User: The target is lactoylglutathione lyase, an enzyme that helps detoxify methylglyoxal. Where does this antibody Fv sit on it?

Target: MAELPPFHLAFPVTDLARARQFYGKFLGCPEGRSSDEWVDFNFRGHQIVAHLVKRTATDDPTNTVDGKQVPVRHFGLVLPMDEWQRLAERFRAAGMEFVIEPYVRFQGQPGEQATMFLMDPFGNALEFKAFSDPARLFAR

Starting Fv: VH: QVQLVQSGAEVKKPGASVKVSCKAFGYTDDLYQIHWVRQAPGQGLEWVGWINEVMLTINYAQKFQGRVTMTRDTSISTAYMELSRLRSDDTAVYYCARANIVDLGTVIWGQGTMVTVSS VL: DIQMTQSPSSVSASVGDRVTIACRASESISSLLNWYQQRPGKAPQLLIYAASRLASGVPSRFSGSGSGTDFTLTINSLQPEDFATYYCQQLYSTPRTFGGGTKLEIK

Reply: It spans two helices, one bearing Arg18, Gln21, Lys25 and Phe26, the other Glu89, Arg92, Ala93 and Ala94, and reaches the loop at Gly95 and Met96. Target residues have no prefix, while H: and L: mark the antibody's heavy and light chains, each numbered sequentially. All structures and outcomes here are predictions, with no affinity measurements behind them.

User: What does H:L31H/L:L91K do?

Reply: Predicted affinity falls, so the starting design remains the parent, the one that further mutations build on. H:Leu31 lies against Gln21, Lys25 and Phe26, whereas histidine keeps only Lys25. Either residue at L:91 just grazes Arg92 and Ala93. Lost nonpolar contact may be the cost, though the added charge could also matter.

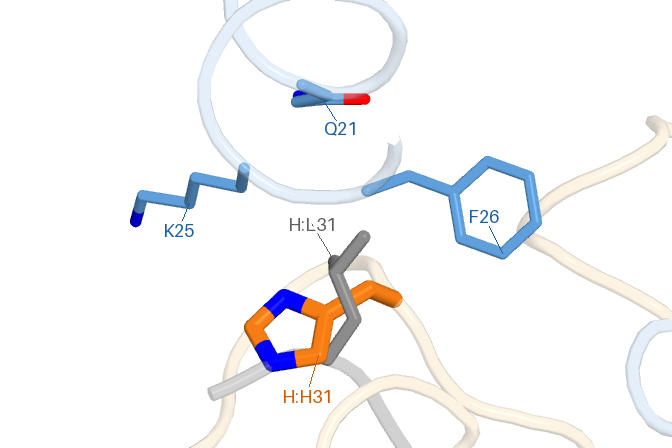
H:L31H beside Gln21, Lys25 and Phe26, with the old side chain gray, the new one orange and target residues blue. The close-ups each come from a single predicted structure, whose polar contacts are dashed; only those that persist from model to model count as bonds in the text.

User: And H:D30I/H:L56G?

Reply: This is predicted to be advantageous and becomes the parent. H:Asp30 has no stable contact, but isoleucine rests against Arg18 and Gln21, and H:Val102 gains Phe26. Glycine gives up most of H:Leu56's contact with Arg18. Arginine and glutamine have nonpolar stems, and covering these may outweigh that loss.

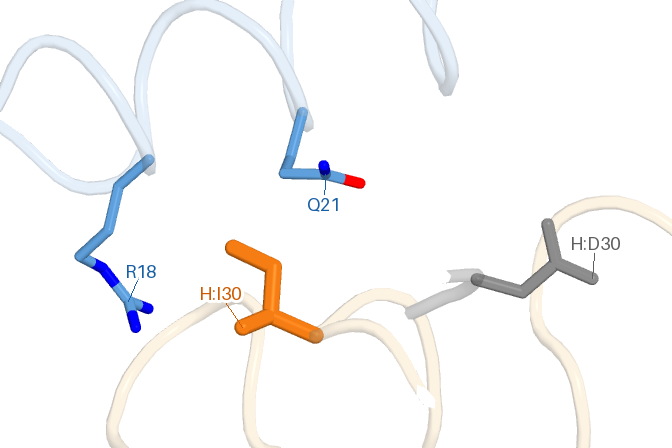
H:D30I beside Arg18 and Gln21, with the old binder laid onto the new pose.

User: How does L:L91M/L:R96Y fare?

Reply: Predicted affinity falls steeply, and the parent stays. L:Arg96 hydrogen-bonds to the backbone of Arg92 and Ala93, which tyrosine only brushes. L:91 remains marginal, while heavy-chain contacts shift. Exposed carbonyls at a helix end suit arginine's donor groups, so losing those bonds is a plausible cause.

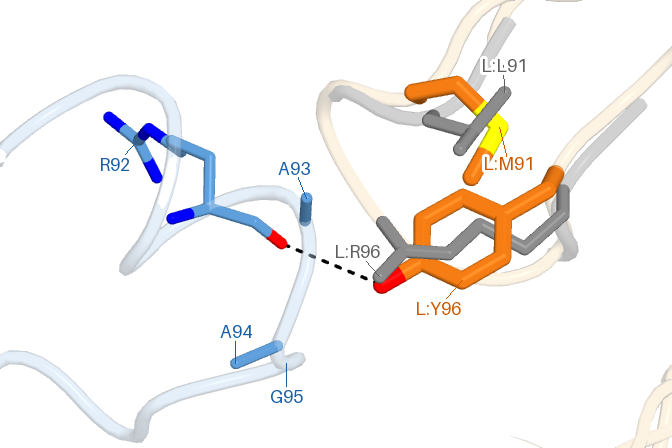
L:L91M/L:R96Y beside Arg92, Ala93, Ala94 and Gly95.

User: What about H:Q33Y/H:W50N?

Reply: The predicted effect is strongly negative, so neither is kept. H:Gln33's hydrogen bonds to the Ala93 and Ala94 backbone give way to a tyrosine bond to Gly95. Asparagine loses the tryptophan's contact with Gly95, and H:Asn52 loses its bonds to the target backbone. Together the mutations seem to disrupt the fit around the helix end.

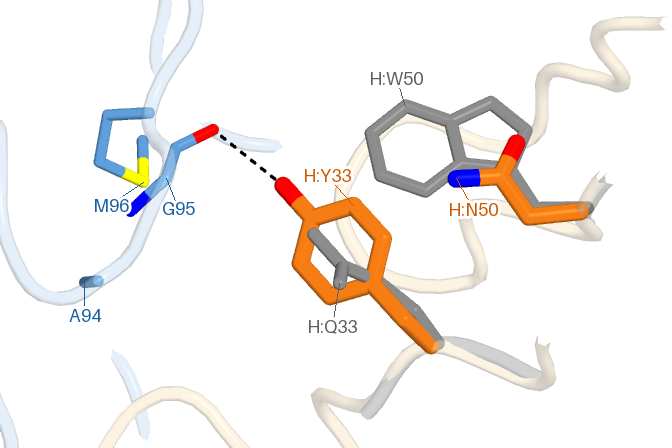
H:Q33Y/H:W50N beside Ala94, Gly95 and Met96, with the old binder laid onto the new pose.

User: What happens with H:V54L/H:G56L?

Reply: Predicted affinity rises, making this the parent. H:Leu54 keeps valine's backbone hydrogen bond to Arg18 and also reaches Gln21, Phe22 and Phe26. Leucine at H:56 restores packing against Arg18, and H:Met55 gains Phe22 and Asp120. Fuller coverage of the aromatic patch probably helps, though the trial does not separate the mutations.

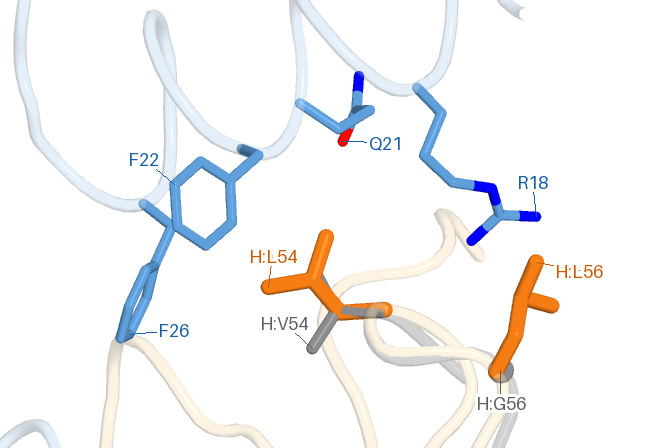
H:V54L/H:G56L beside Arg18, Gln21, Phe22 and Phe26.

User: And H:L104I/L:S30T?

Reply: The pair is predicted to be tolerated, without a gain to carry forward. Isoleucine loses H:Leu104's contact with Ala93. Threonine preserves serine's hydrogen bond to Glu89 and, being a methyl group larger, adds packing there. These changes may offset each other.

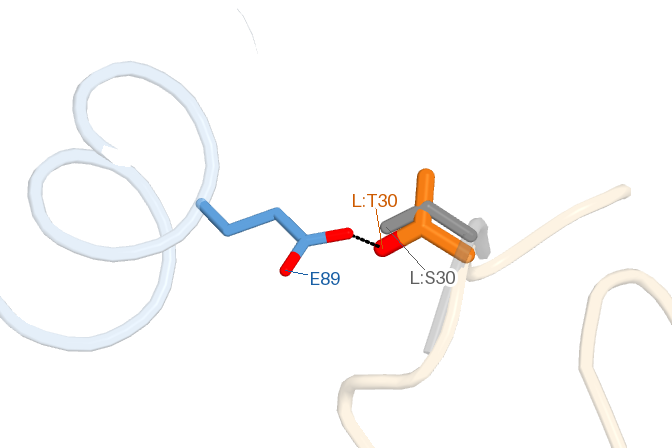
L:S30T beside Glu89.

User: What comes of H:N52A/L:L32N?

Reply: It is predicted to be damaging and is dropped. Alanine cannot make H:Asn52's hydrogen bond to the Ala94 backbone. L:Asn32 adds a bond to the Glu89 backbone but gives up leucine's contact with Arg92, and L:Arg96 loses its bond to Ala93. The hold on the helix end appears to loosen.

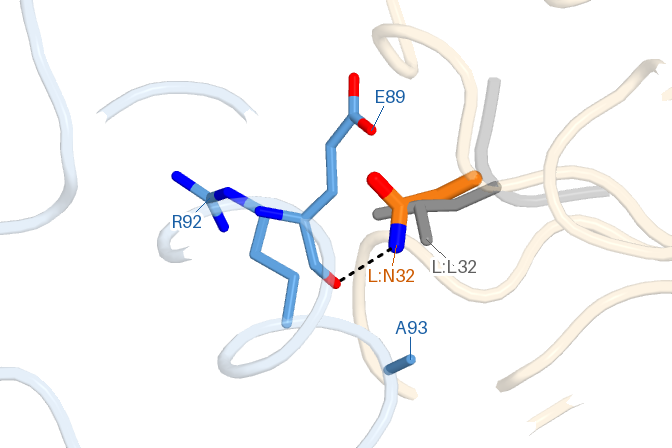
L:L32N beside Glu89, Arg92 and Ala93.

User: How about H:Q33N/H:N52I?

Reply: Predicted affinity is about level, and the parent stands. The shorter amide at H:33 still bonds to the Ala94 backbone but no longer to Ala93. Isoleucine trades H:Asn52's hydrogen bond for packing against Gly95, suggesting that this bond is replaceable.

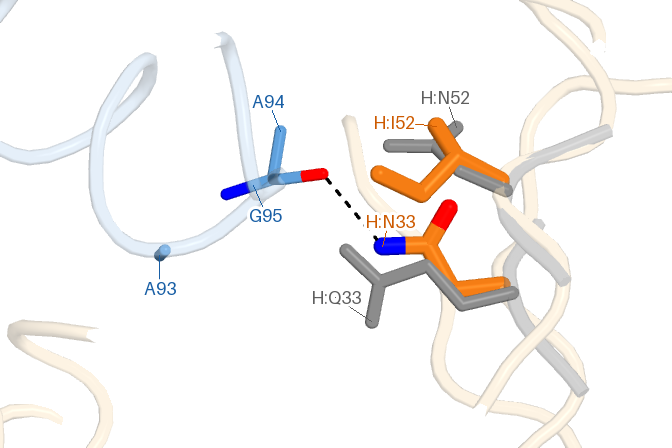
H:Q33N/H:N52I beside Ala93, Ala94 and Gly95.

User: What does H:L31N/H:E53I give?

Reply: The predicted effect is neutral, so neither is adopted. Asparagine replaces leucine's packing against Gln21 and Lys25 with a hydrogen bond to Gln21. H:Ile53 loses glutamate's salt bridge to Arg18 but retains the backbone bond. A new salt bridge between H:Asp29 and Lys25 may compensate.

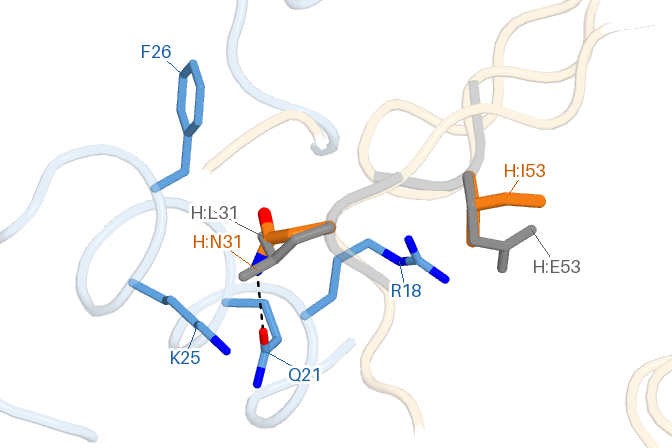
H:L31N/H:E53I beside Arg18, Gln21, Lys25 and Phe26.

User: And H:L31I/L:Y92S?

Reply: This is predicted to be tolerated, leaving the parent in place. Isoleucine covers Gln21 and Lys25 as leucine does. Serine forfeits L:Tyr92's hydrogen bonds and packing with Arg92, while H:Asp29 pairs with Lys25 and L:Leu32 reaches Ala93. Either the tyrosine adds little or these gains make up for it.

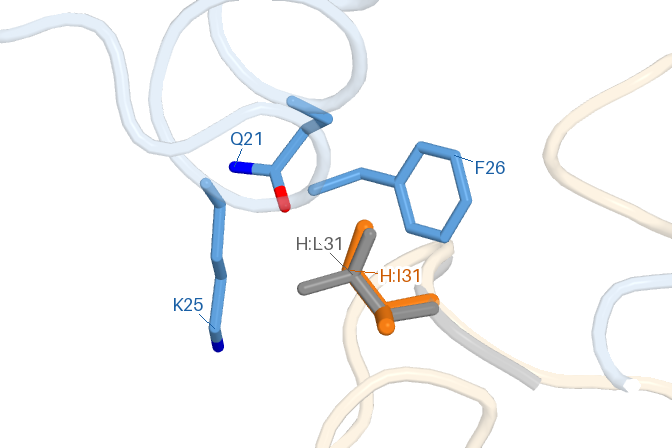
H:L31I beside Gln21, Lys25 and Phe26.

User: How does H:W50Q/H:T57R compare?

Reply: Predicted affinity hardly moves, and the parent is retained. Glutamine only skims Gly95, where tryptophan sits closely, and H:Gln33 loses its bond to Ala93. H:Arg57, like threonine, scarcely meets Glu97 despite their opposite charges. H:Asn59 does gain a hydrogen bond to Glu97, perhaps balancing the losses.

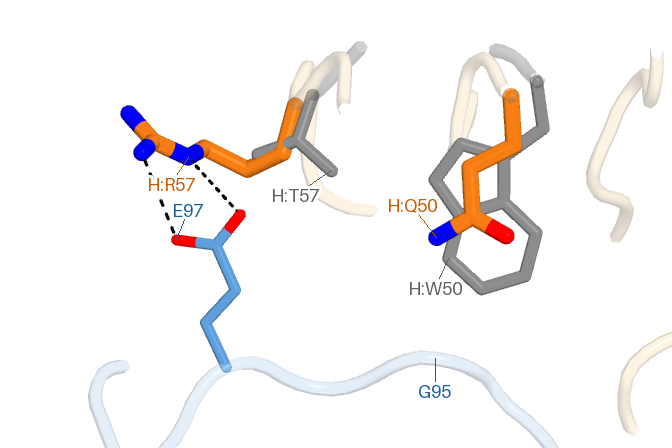
H:W50Q/H:T57R beside Gly95 and Glu97.

User: What about H:I101F/L:S30H?

Reply: No real change is predicted, so the pair is set aside. Phenylalanine contacts Phe26 and Ala94 just as isoleucine does. Histidine keeps serine's hydrogen bond to Glu89 and adds packing, while H:Leu104 loses Ala93. There seems to be room for the rings but no net reward.

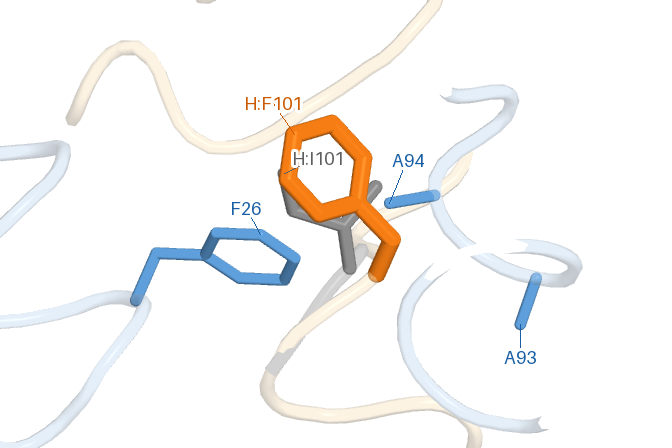
H:I101F beside Phe26, Ala93 and Ala94.

User: And H:L56W/L:S31N?

Reply: The predicted effect is negative, and the parent stays. Tryptophan lies against Arg18 as leucine does, and L:31 remains at the fringe of Glu89. However, H:Leu54 loses Gln21 and H:Met55 loses Phe22, suggesting that the bulky ring unsettles its neighbours in the loop.

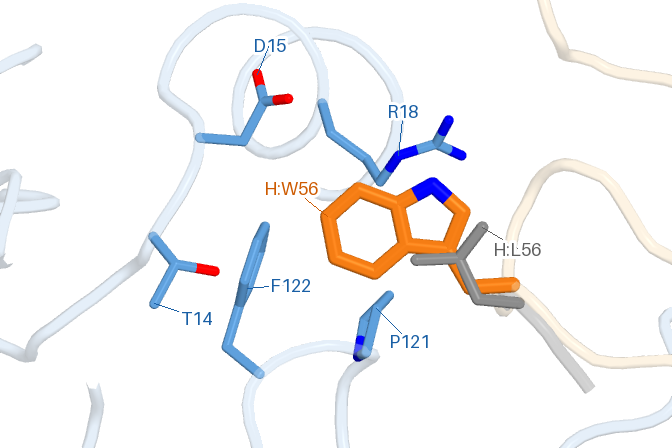
H:L56W beside Thr14, Asp15, Arg18, Pro121 and Phe122.

User: What does H:E53D/L:Y92E do?

Reply: It is predicted to be severely damaging and is discarded. The shorter aspartate loses both H:Glu53's salt bridge and its backbone bond to Arg18, while H:Leu54 and H:Met55 shed contacts. L:Glu92 replaces tyrosine's interactions with a salt bridge to Arg92 but sits near the target's Glu101. A disturbed heavy-chain loop and charge repulsion could both contribute.

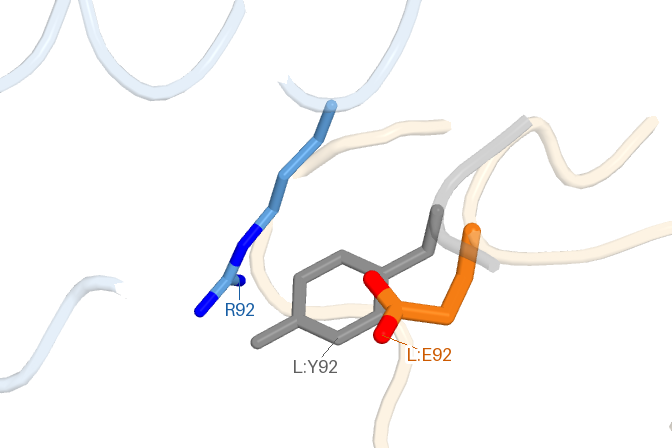
L:Y92E beside the target's Arg92.

User: How about H:L31V/L:S31R?

Reply: Predicted affinity holds steady, with no change of parent. The smaller valine keeps Lys25 but loses Gln21. Arginine forms a salt bridge with Glu89, which serine hardly reaches, and H:Asp29 pairs with Lys25. The charge pairs may just repay the lost packing.

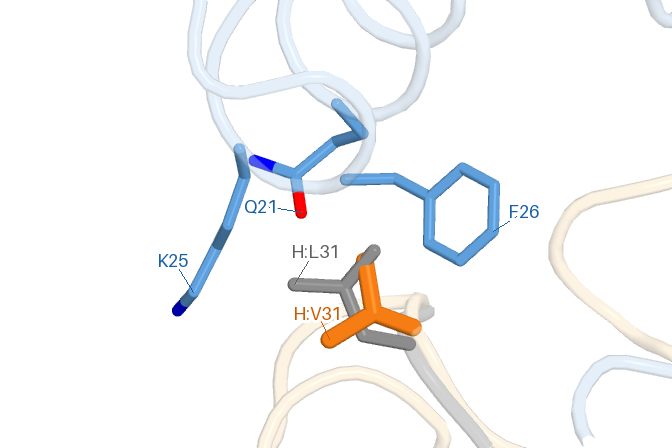
H:L31V beside Gln21, Lys25 and Phe26.

User: What happens with H:I30W/H:L54F?

Reply: Predicted affinity falls, so neither is kept. Tryptophan adds Ala17 to isoleucine's contacts. Phenylalanine keeps Phe22 and Phe26 and reaches Ala94 and Met96, but loses Gln21 and the backbone bond to Arg18. H:Met55 also loses Phe22 and Asp120, so the larger rings may push this loop out of position.

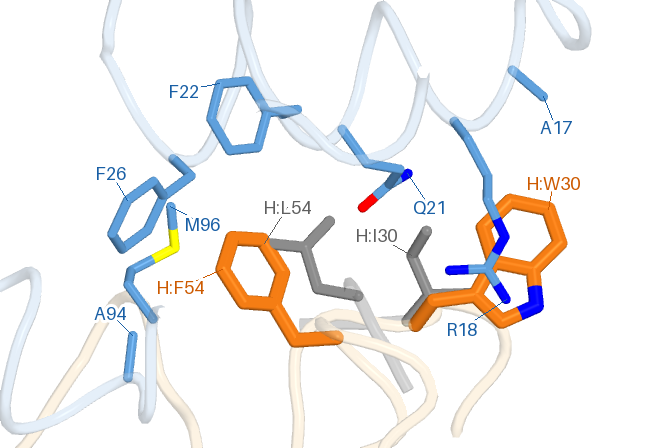
H:I30W/H:L54F beside Ala17, Arg18, Gln21, Phe22, Phe26, Ala94 and Met96.

User: And H:L31W/L:Y92D?

Reply: This is predicted to be damaging, and the parent remains. Tryptophan meets Gln21 and Lys25 as leucine does. Aspartate exchanges tyrosine's hydrogen bonds and packing for a salt bridge to Arg92. The contacts do not clearly explain the result, since losing that tyrosine is tolerated in the serine trial.

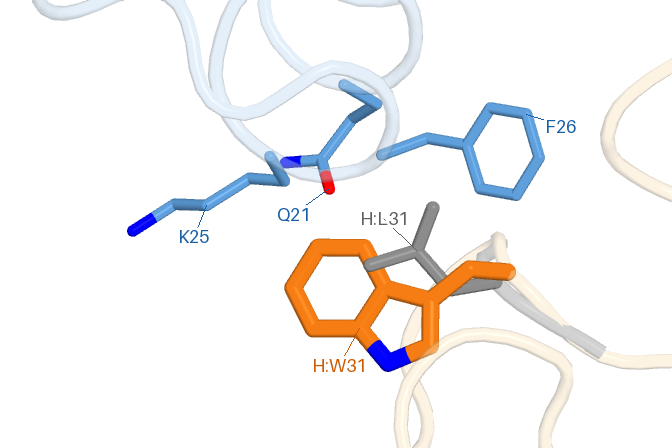
H:L31W beside Gln21, Lys25 and Phe26.

User: Which design ranks highest overall?

Reply: The one that takes H:D30I/H:L56G and then H:V54L/H:G56L, with predicted binding far better than the start. H:56 returns to leucine, so the net change is H:D30I/H:V54L.

Its sequence: VH: QVQLVQSGAEVKKPGASVKVSCKAFGYTDILYQIHWVRQAPGQGLEWVGWINELMLTINYAQKFQGRVTMTRDTSISTAYMELSRLRSDDTAVYYCARANIVDLGTVIWGQGTMVTVSS VL: DIQMTQSPSSVSASVGDRVTIACRASESISSLLNWYQQRPGKAPQLLIYAASRLASGVPSRFSGSGSGTDFTLTINSLQPEDFATYYCQQLYSTPRTFGGGTKLEIK

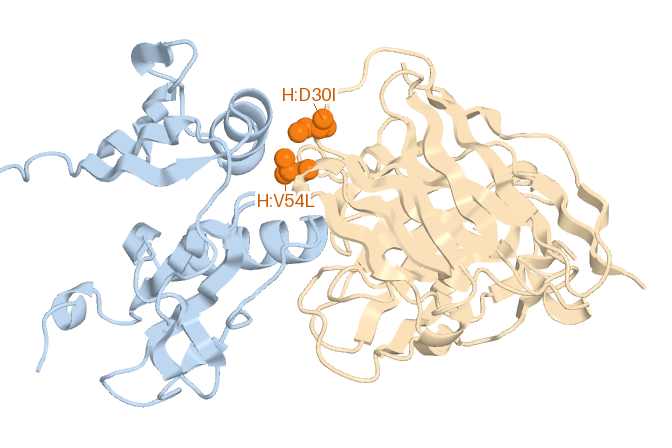
The whole final complex, with the target pale blue, the binder pale orange and side chains that differ from the start as orange spheres.

User: What does this target want from a binder?

Reply: The predictions favor medium-sized nonpolar side chains against Arg18, Gln21, Phe22 and Phe26: isoleucine at H:30 and leucine at H:54, supported by H:Met55 and H:Leu56. At the end of the other helix, they favor hydrogen-bond donors for the backbone of Arg92, Ala93 and Ala94, notably L:Arg96 and an amide at H:33. Isoleucine or phenylalanine at H:101 bridges the helices, and H:31 accepts leucine, isoleucine, valine or asparagine.

They disfavor designs with rings at H:31, H:33, H:56 or L:96, rings at H:30 and H:54 together, or an acid at L:92. The same goes for those with alanine at H:52 or aspartate at H:53, although isoleucine is tolerated at each. Because the mutations come in pairs, these position-by-position lessons are inferences. Overall, added salt bridges bring no clear predicted gain, while snug aliphatic packing with the backbone bonds at the helix end preserved fares best.